# Mutating a nanobody against RecX

The target is the regulatory protein RecX from Actinomycetota, a modulator of the recombinase RecA. The site is a group of helices and adjoining loops that mixes hydrophobic and charged side chains.

Target sequence: MSARTPAGRVLSEQPEDSPTAVDQAADPLAVAREIALRQLTVRARSRQELAKALARKGVPEATAEQVLDRLTEVGLIDDAAFARDWLAAGGRRQRSRRALMAELGEKGVDREIIQDAVAELDSDQDYAVARAYAERKAVSLARLEPQVRYRRLTGALARRGFPSSVVAQVAREVLADLDVLDGGELEV

Starting nanobody, 124 residues: DVQLVESGGGLVQPGGSLRLSCAASGFTINSYTTGWFRQAPGKEREFIGAILGGDVTPYYAVSEKGRFTISRDNSKNTLYLQMNSLRPEDTAVYYCAAMDPSYRKSLLEGFAYWGQGTLVTVSS

Backbone model:
Amino acid sequence: MSARTPAGRVLSEQPEDSPTAVDQAADPLAVAREIALRQLTVRARSRQELAKALARKGVPEATAEQVLDRLTEVGLIDDAAFARDWLAAGGRRQRSRRALMAELGEKGVDREIIQDAVAELDSDQDYAVARAYAERKAVSLARLEPQVRYRRLTGALARRGFPSSVVAQVAREVLADLDVLDGGELEV
Amino acid sequence: DVQLVESGGGLVQPGGSLRLSCAASGFTINSYTTGWFRQAPGKEREFIGAILGGDVTPYYAVSEKGRFTISRDNSKNTLYLQMNSLRPEDTAVYYCAAMDPSYRKSLLEGFAYWGQGTLVTVSS
């Protein structure tokens, strides 16, 4: 009888070449998941990058969304983390922030997520730059009275355009460190 | 604490079969993406396959040719690797691994919890 026959009903039989085409679906979710996971094996991806990869392979939108939601639930998709990592890596390679933000937009990362990731980097960078400048400046202020040191240091930081919260925090920290060094005994 | 302990390795002849076990403790295995890797002498660690948390269908590396089957027994909190038609090239230390759910890099870099490994030697 031809019913079971290792026949055409066994289209899932192992062909000589093992095609990866999506149209071999006994389980469309499993096929779509495999496509997405292959992309993620190479590198982290934004949700939209994976959506486009699934669409290019002919995965229906509803199936793709279900897979992408599942991958988000298990932590393999996280556009906020993707944006932060993209900006950090690009910064280390001296690429412009504007170009990196445009690339994230092309990858479908939401504008609000991009803006939040940039704000996190700018805050960390502002503090680090302000701190380094203030440490150098404070050396020249060491002989002045404390009130004068603070006024001079905060003024210098403000003129360089740092946010007022950064200016105040950095000046307090740097001058407190200077006082500890002058005092000699309060360092932990 | 999360712990993974592999067992079932040993010496086997070419063409033979072997089943590895990975007992998980400190977490529910069904709640995590878990999988198998191997590292042959002098080579980089190689991904074999994984099962996503809550799913039942394994995902296998492209290089996998259907000789290995991954399964999970939730009642025993254990992941398995069934290896058939073993060849000398399959000689390696086999590792069970679980993914950190907060991980944000590539799939392979997301595995944060590792067992100590079990040695499989395929030799005549």
């Amino acid at each position: 009888m031809s019913a079971r026959t290792p026949a055409g009903r066994v289209l899932s039989e192992q062909p000589e070449d093992s095609p990866t085409a999506v149209d071999q679906a006994a389980d469309p979710l499993a096929v779509a998941r495999e496509i997405a996971l292959r992309q993620l094996t190479v590198r982290a991806r934004s949700r939209q990058e994976l959506a486009k990869a699934l669409a290019r392979k002919g995965v229906p939108e509803a199936t793709a969304e279900q897979v992408l939601d599942r991958l988000t639930e298990v932590g393999l998709i996280d556009d906020a983390a993707f944006a932060r990592d993209w900006l950090a890596a690009g910064g280390r390679r001296q690429r412009s922030r504007r170009a990196l933000m445009a690339e994230l937009g092309e990858k479908g990362v939401d504008r609000e997520i991009i803006q939040d990731a940039v704000a996190e980097l700018d805050s960390d960078q502002d503090y680090a730059v302000a701190r380094a400048y203030a440490e150098r400046k404070a050396v020249s202020l060491a002989r002045l009275e404390p009130q004068v040191r603070y006024r001079r240091l905060t003024g210098a930081l403000a003129r360089r355009g740092f946010p007022s919260s950064v200016v105040a925090q950095v000046a307090r920290e740097v001058l407190a460190d200077l006082d500890v060094l002058d005092g000699g005994e309060l360092e932990v | 604490d999360v712990q993974l302990v592999e067992s079932g390795g040993g010496l086997v002849q070419p063409g033979g079969s072997l089943r590895l076990s990975c007992a998980a403790s400190g977490f529910t295995i069904n709640s995590y993406t878990t999988g198998w890797f191997r590292q042959a002498p002098g080579k980089e660690r190689e991904f074999i396959g994984a099962i996503l948390g809550g799913d039942v269908t394994p995902y296998y590396a492209v290089s996998e040719k259907g000789r290995f089957t991954i399964s999970r027994d939730n009642s025993k909190n254990t992941l398995y690797l069934q290896m058939n038609s073993l060849r000398p090239e399959d000689t390696a230390v086999y590792y069970c691994a679980a993914m950190d759910p907060s991980y944000r890099k590539s799939l392979l870099e997301g595995f944060a919890y590792w067992g100590q490994g079990t040695l499989v030697t395929v030799s005549s």

Residues are numbered sequentially along each chain, not by an antibody scheme. None of these nanobodies has been made or assayed; all structures and binding effects are predictions. Each trial mutates the binder and compares the result with the baseline, the best design up to that point.

## Trial 1: Y59L

Binder Y59, in CDR2, lies against target E34, L37 and R38 and forms hydrogen bonds with R38 and T41. The predicted effect of leucine is strongly negative, so the starting design remains the baseline. The variant cannot be placed reliably on RecX. Leucine is hydrophobic, but probably cannot replace tyrosine's reach and broad ring.

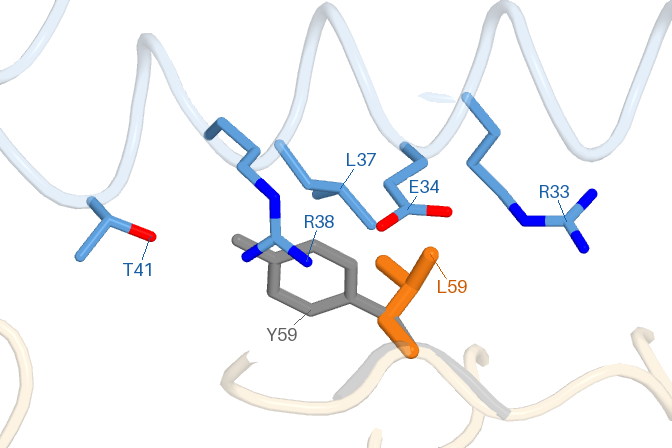
Y59L overlaid on the baseline pose, with the old side chain in gray, the new one in orange and target residues, including E34, L37, R38 and T41, in blue. The close-ups each come from a single predicted structure, whose polar contacts are dashed; the text goes by what most predictions agree on, which may be fewer bonds.

## Trial 2: G53Q

In CDR2, binder G53 makes a backbone hydrogen bond to target R70. Glutamine has a positive predicted effect, and G53Q enters the baseline.

The bond survives, and the new side chain rests on target V74. The pose shifts, and binder L52 loses contact with target R33. Covering valine's hydrophobic surface, where glycine has no side chain to offer, may explain the gain.

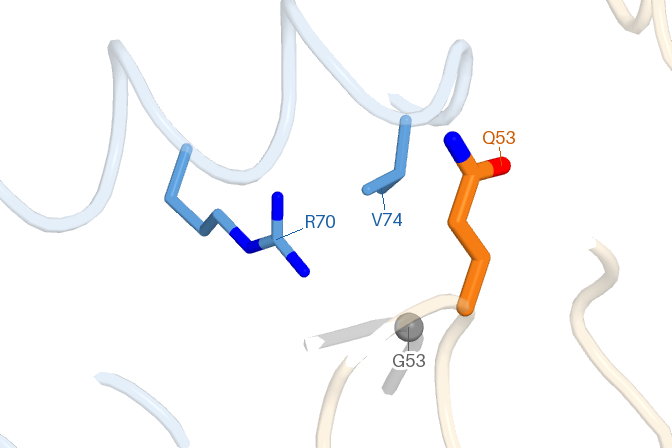
G53Q with target R70 and V74.

## Trial 3: Y59E

Glutamate replaces the binder tyrosine that sits on target E34, L37 and R38. The predicted effect is strongly negative, and tyrosine stays. No dependable pose emerges. Although a carboxylate could pair with R38, it likely suits neither acidic E34 nor nonpolar L37.

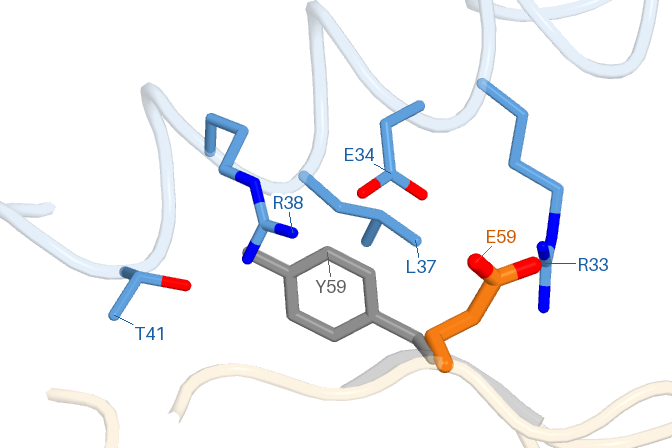
Y59E overlaid on the baseline pose near target E34, L37 and R38.

## Trial 4: Y59R

Arginine brings the opposite charge to the same binder position, beside target E34, L37 and R38. This mutation is dropped for a strongly negative predicted effect, and its placement is uncertain. Since both charges fare badly, losing the ring may matter more than the sign of the charge.

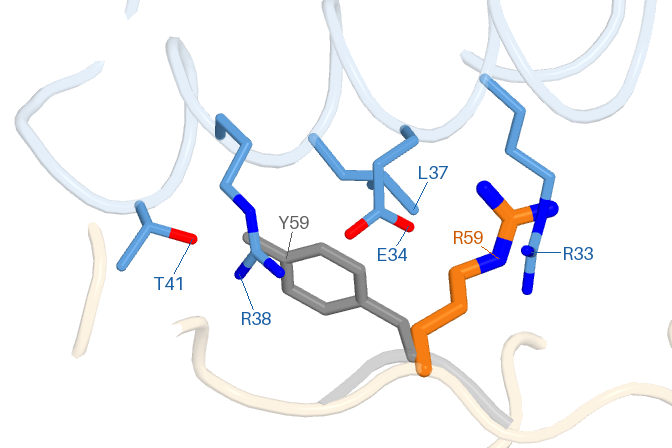
Y59R overlaid on the baseline pose near target E34, L37 and R38.

## Trial 5: P58R

Binder P58, in CDR2, only grazes target R33. With arginine, the predicted effect is strongly negative, so proline is kept. There is no reliable pose to inspect. Proline may hold the loop in shape, or the added positive charge may repel R33.

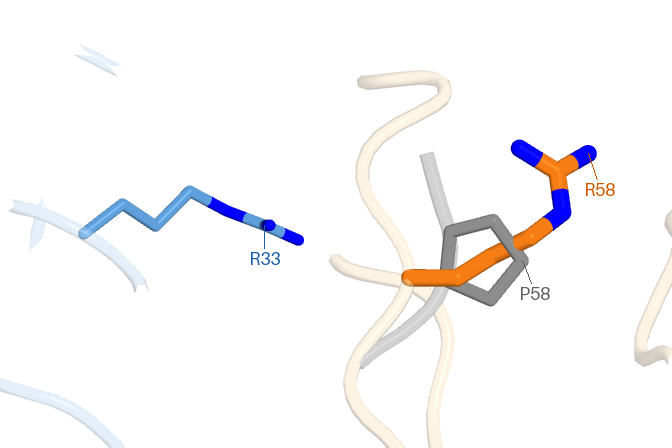
P58R overlaid on the baseline pose beside target R33.

## Trial 6: M99R

In CDR3, binder M99 rests against target L76. The predicted effect of arginine is positive, making the baseline G53Q+M99R.

Arginine still contacts L76, as the nonpolar stretch of its side chain allows. The pose shifts, and binder R104 gains a salt bridge with target D78. The benefit may therefore come indirectly, from how the loop settles.

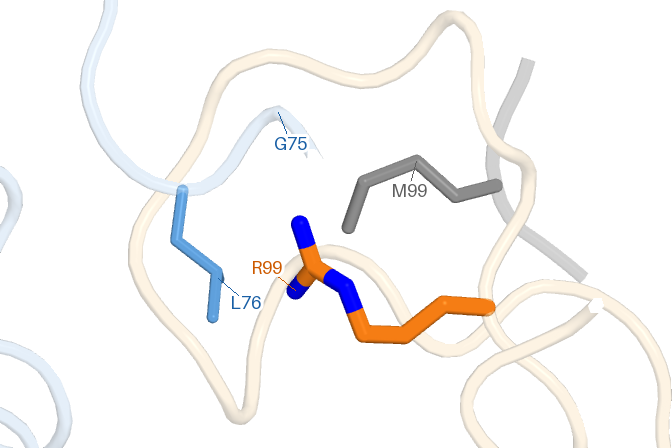
M99R with target G75 and L76.

## Trial 7: L108S

Binder L108, also in CDR3, leans on target T41. Serine gives a negative predicted effect and is not kept. In the shifted pose it hardly reaches T41, which suggests that leucine's nonpolar bulk is useful here.

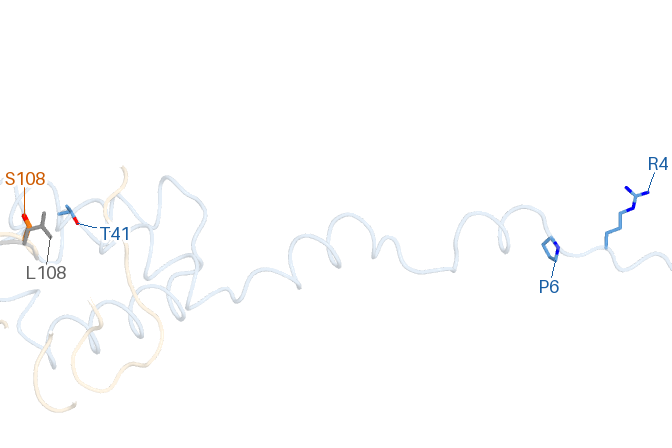
L108S with target T41.

## Trial 8: R104G

The binder's CDR3 residue R104 touches target A81 and forms the salt bridge with target D78. For glycine, the predicted effect is about neutral, and the baseline keeps arginine.

Only faint contacts remain, with target A44, G75, D78 and A81. The salt bridge apparently adds little overall, as is common for ion pairs that compete with water. It is thus unlikely to explain the M99R result by itself.

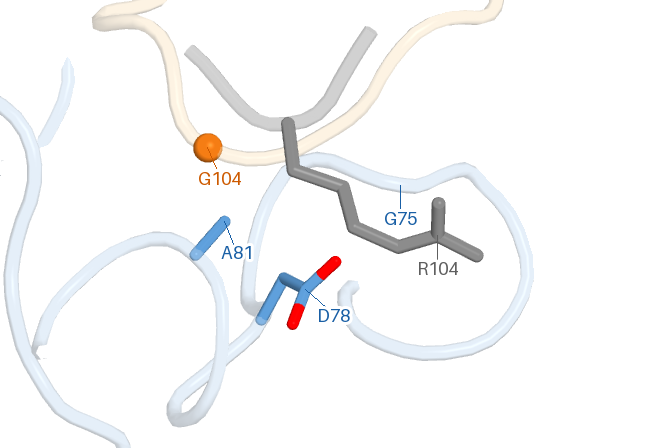
R104G with target G75, D78 and A81.

## Trial 9: Y59Q

In the current baseline, binder Y59 contacts target E34, L37 and R38 and hydrogen-bonds to target T41. Glutamine's predicted effect is strongly negative, leaving the baseline unchanged.

Of those contacts, only L37 remains. The pose moves, and binder T57 loses its backbone hydrogen bond to target R33. A neutral polar group seems a poor substitute for the ring's packing surface.

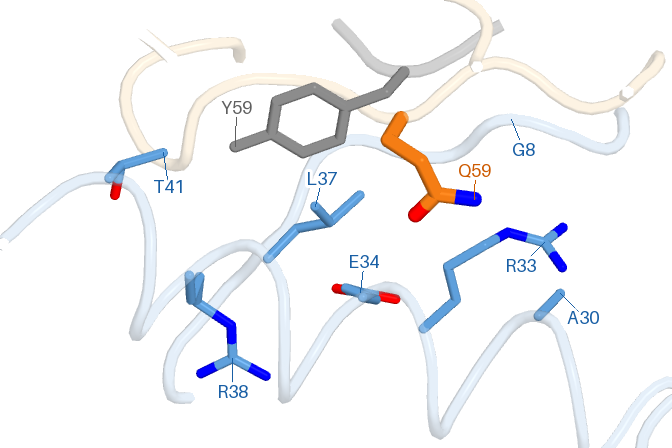
Y59Q with target R33, E34, L37, R38 and T41.

## Trial 10: K105G

Binder K105, in CDR3, lightly brushes target A44 and L76. Removing its side chain has a positive predicted effect, and the baseline becomes G53Q+M99R+K105G.

The glycine forms a backbone-to-backbone hydrogen bond with target G75. Binder S106 gains contact with target A44, while binder Y59 loses its bond to target T41. Glycine's conformational freedom plausibly lets CDR3 fit the target loop with less strain.

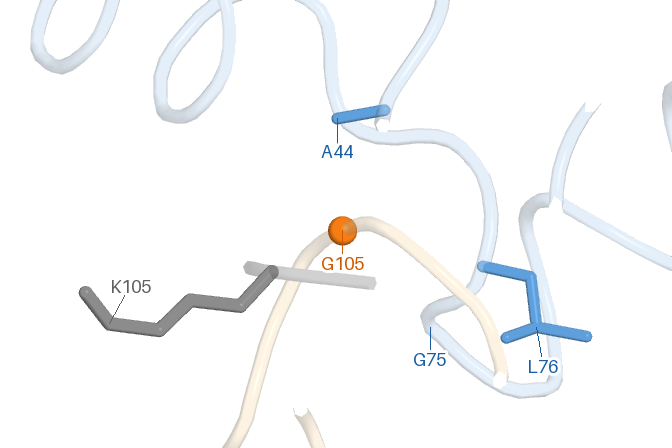
K105G with target A44, G75 and L76.

## Trial 11: L107E

In CDR3, binder L107 sits against target L76, and its backbone hydrogen-bonds to that of target L40. The predicted effect of glutamate is strongly negative, so leucine remains.

Glutamate touches both target leucines but loses the backbone bond. Binder G105 also loses its bond to target G75, and binder S106 its contact with target R43. Placing a charge on this hydrophobic patch is probably costly and unsettles the neighboring loop.

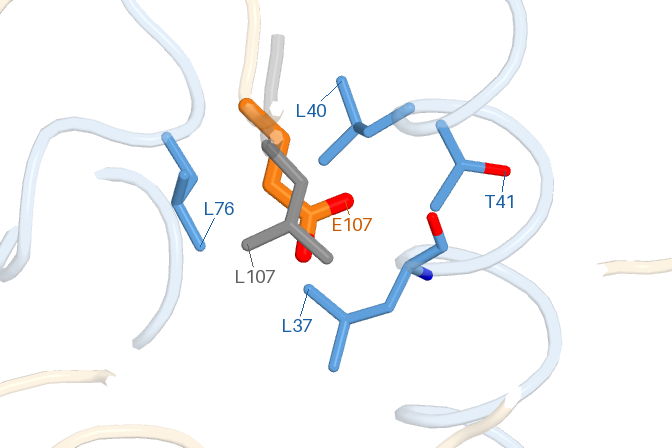
L107E with target L37, L40, T41 and L76.

## Trial 12: Y59M

Binder Y59 now rests on target E34 and L37. Methionine is negative in its predicted effect and is set aside.

It keeps both contacts and adds target R38. As the pose shifts, other contacts appear, including binder F47 against target T41, while binder L52 leaves target L76. A long, flexible nonpolar chain may imitate the rigid ring only in part.

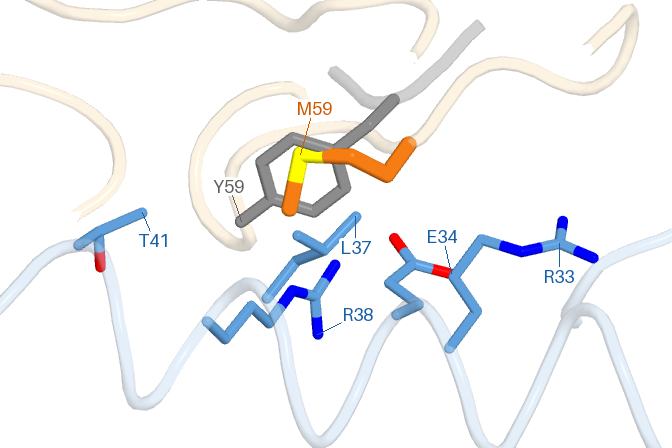
Y59M with target E34, L37 and R38.

## Trial 13: L52I

Binder L52, in CDR2, meets target L37 and L76. Isoleucine produces essentially no predicted change, and leucine stays.

The new residue keeps both partners and adds target V74, while CDR3 trades some contacts for others. This hydrophobic patch appears to accept either branching pattern.

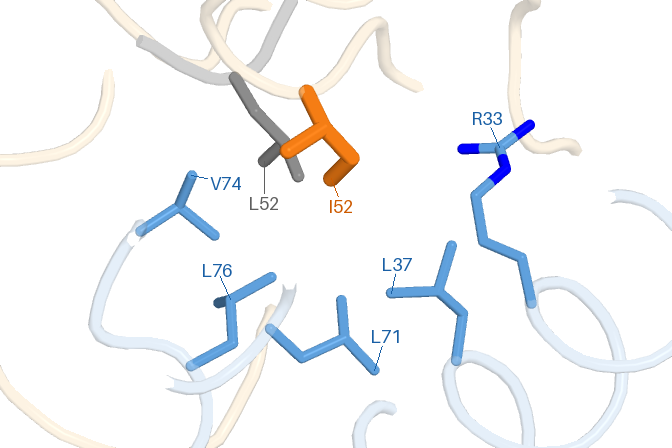
L52I with target L37, V74 and L76.

## Trial 14: L108D

Aspartate replaces the binder leucine that lies on target T41. The predicted effect is strongly negative, and the baseline stands.

Aspartate scarcely meets T41, and the pose shifts. Binder Y59 and L107 pick up contact with T41, but the bond between binder G105 and target G75 disappears. As with serine, lost nonpolar bulk is a likely cause, and the charge may add to the cost.

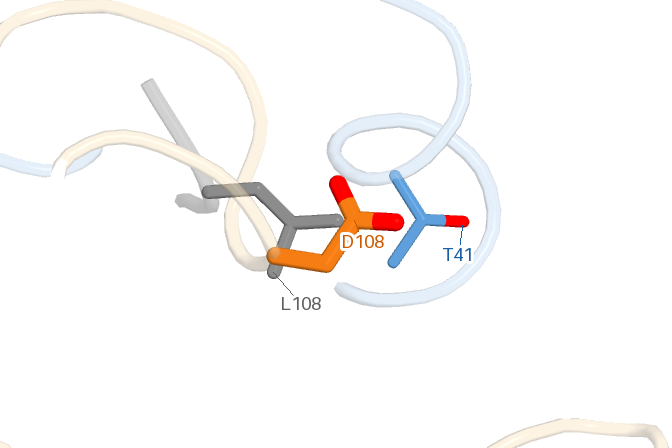
L108D with target T41.

## Trial 15: G105I

Binder G105 shares a backbone hydrogen bond with target G75. Introducing isoleucine has a negative predicted effect, so glycine is retained.

The pose shifts, the bond is lost, and the side chain merely skims target A44, L76 and D85. Branching close to the backbone may restrict the shapes this loop can take.

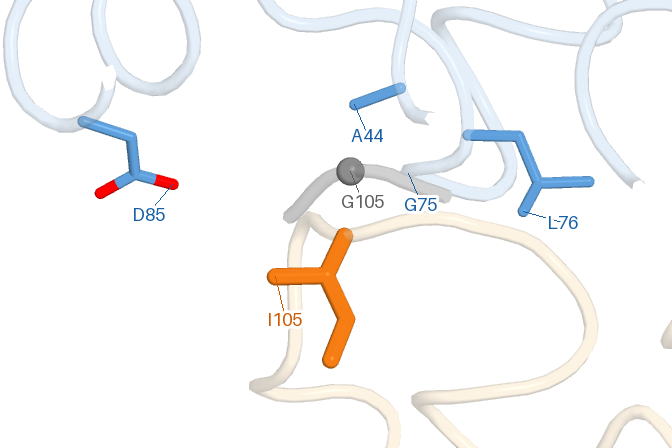
G105I with target A44, G75, L76 and D85.

## Trial 16: G105Y

Tyrosine replaces the same binder glycine, the backbone partner of target G75. The predicted effect is negative, and glycine again stays.

Tyrosine preserves the bond, lies against target A44, A81 and D85, and hydrogen-bonds to D85. Neighboring binder residues gain backbone bonds too, although binder S106 leaves target R43. These contacts do not explain the outcome; a side chain here may strain the loop.

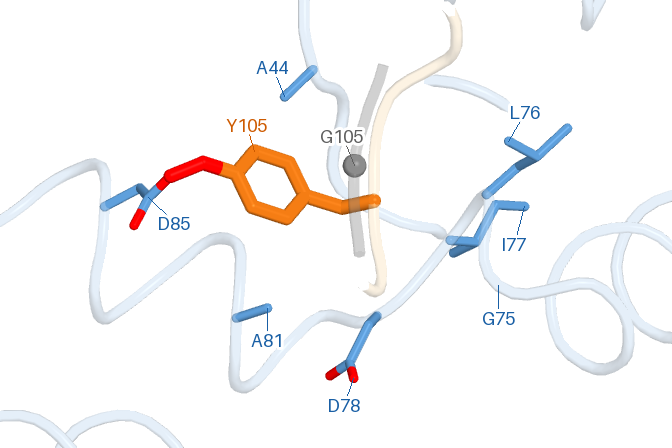
G105Y with target A44, G75, A81 and D85.

## Trial 17: D55K

Binder D55, in CDR2, forms salt bridges with target R33 and R70. Reversing the charge has a strongly negative predicted effect, and aspartate is kept.

In the shifted pose, lysine touches R70 and brings its positive charge near both arginines. Exchanging attraction for repulsion is the likely cause.

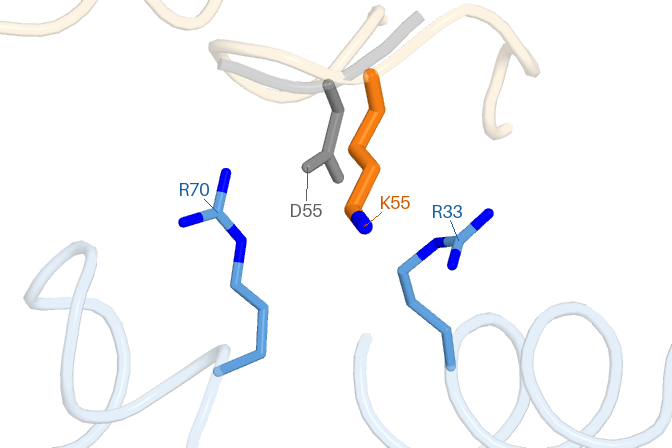
D55K with target R33 and R70.

## Trial 18: T57S

The backbone of binder T57, in CDR2, hydrogen-bonds to target R33. The predicted effect of serine is about neutral, so threonine stays. The bond persists, suggesting that threonine's extra methyl group matters little.

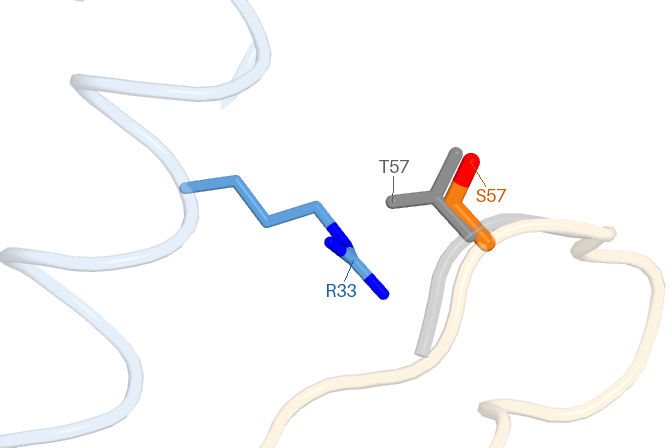
T57S with target R33.

## The resulting design: G53Q+M99R+K105G

The best design in the series carries G53Q+M99R+K105G. Relative to the start, the predicted effect is strongly positive, and the interface is modelled with confidence.

Final sequence: DVQLVESGGGLVQPGGSLRLSCAASGFTINSYTTGWFRQAPGKEREFIGAILQGDVTPYYAVSEKGRFTISRDNSKNTLYLQMNSLRPEDTAVYYCAARDPSYRGSLLEGFAYWGQGTLVTVSS

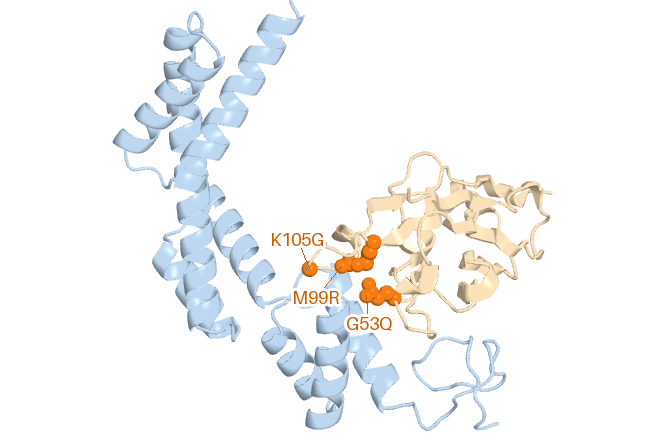
The whole final complex, with RecX in pale blue, the binder in pale orange and the side chains that differ from the start as orange spheres.

## What RecX wants from a binder

The predictions favor an interface carried by CDR2 and CDR3. In CDR2, they favor tyrosine at binder position 59, against target E34 and L37, over every replacement tried. They also favor acidic D55 facing target R33 and R70, glutamine at 53 against target V74, and proline over arginine at 58. Binder position 52 accepts leucine or isoleucine, and 57 accepts threonine or serine.

In CDR3, the predictions favor arginine at 99 against target L76, glycine at 105 beside target G75, and leucines at 107 and 108 over target L40, L76 and T41. Binder R104 appears dispensable despite its salt bridge.

They argue against losing the ring at binder position 59, a positive charge at 55, acidic residues at 107 or 108, a small polar residue at 108, and bulky side chains at 105, even when these add contacts.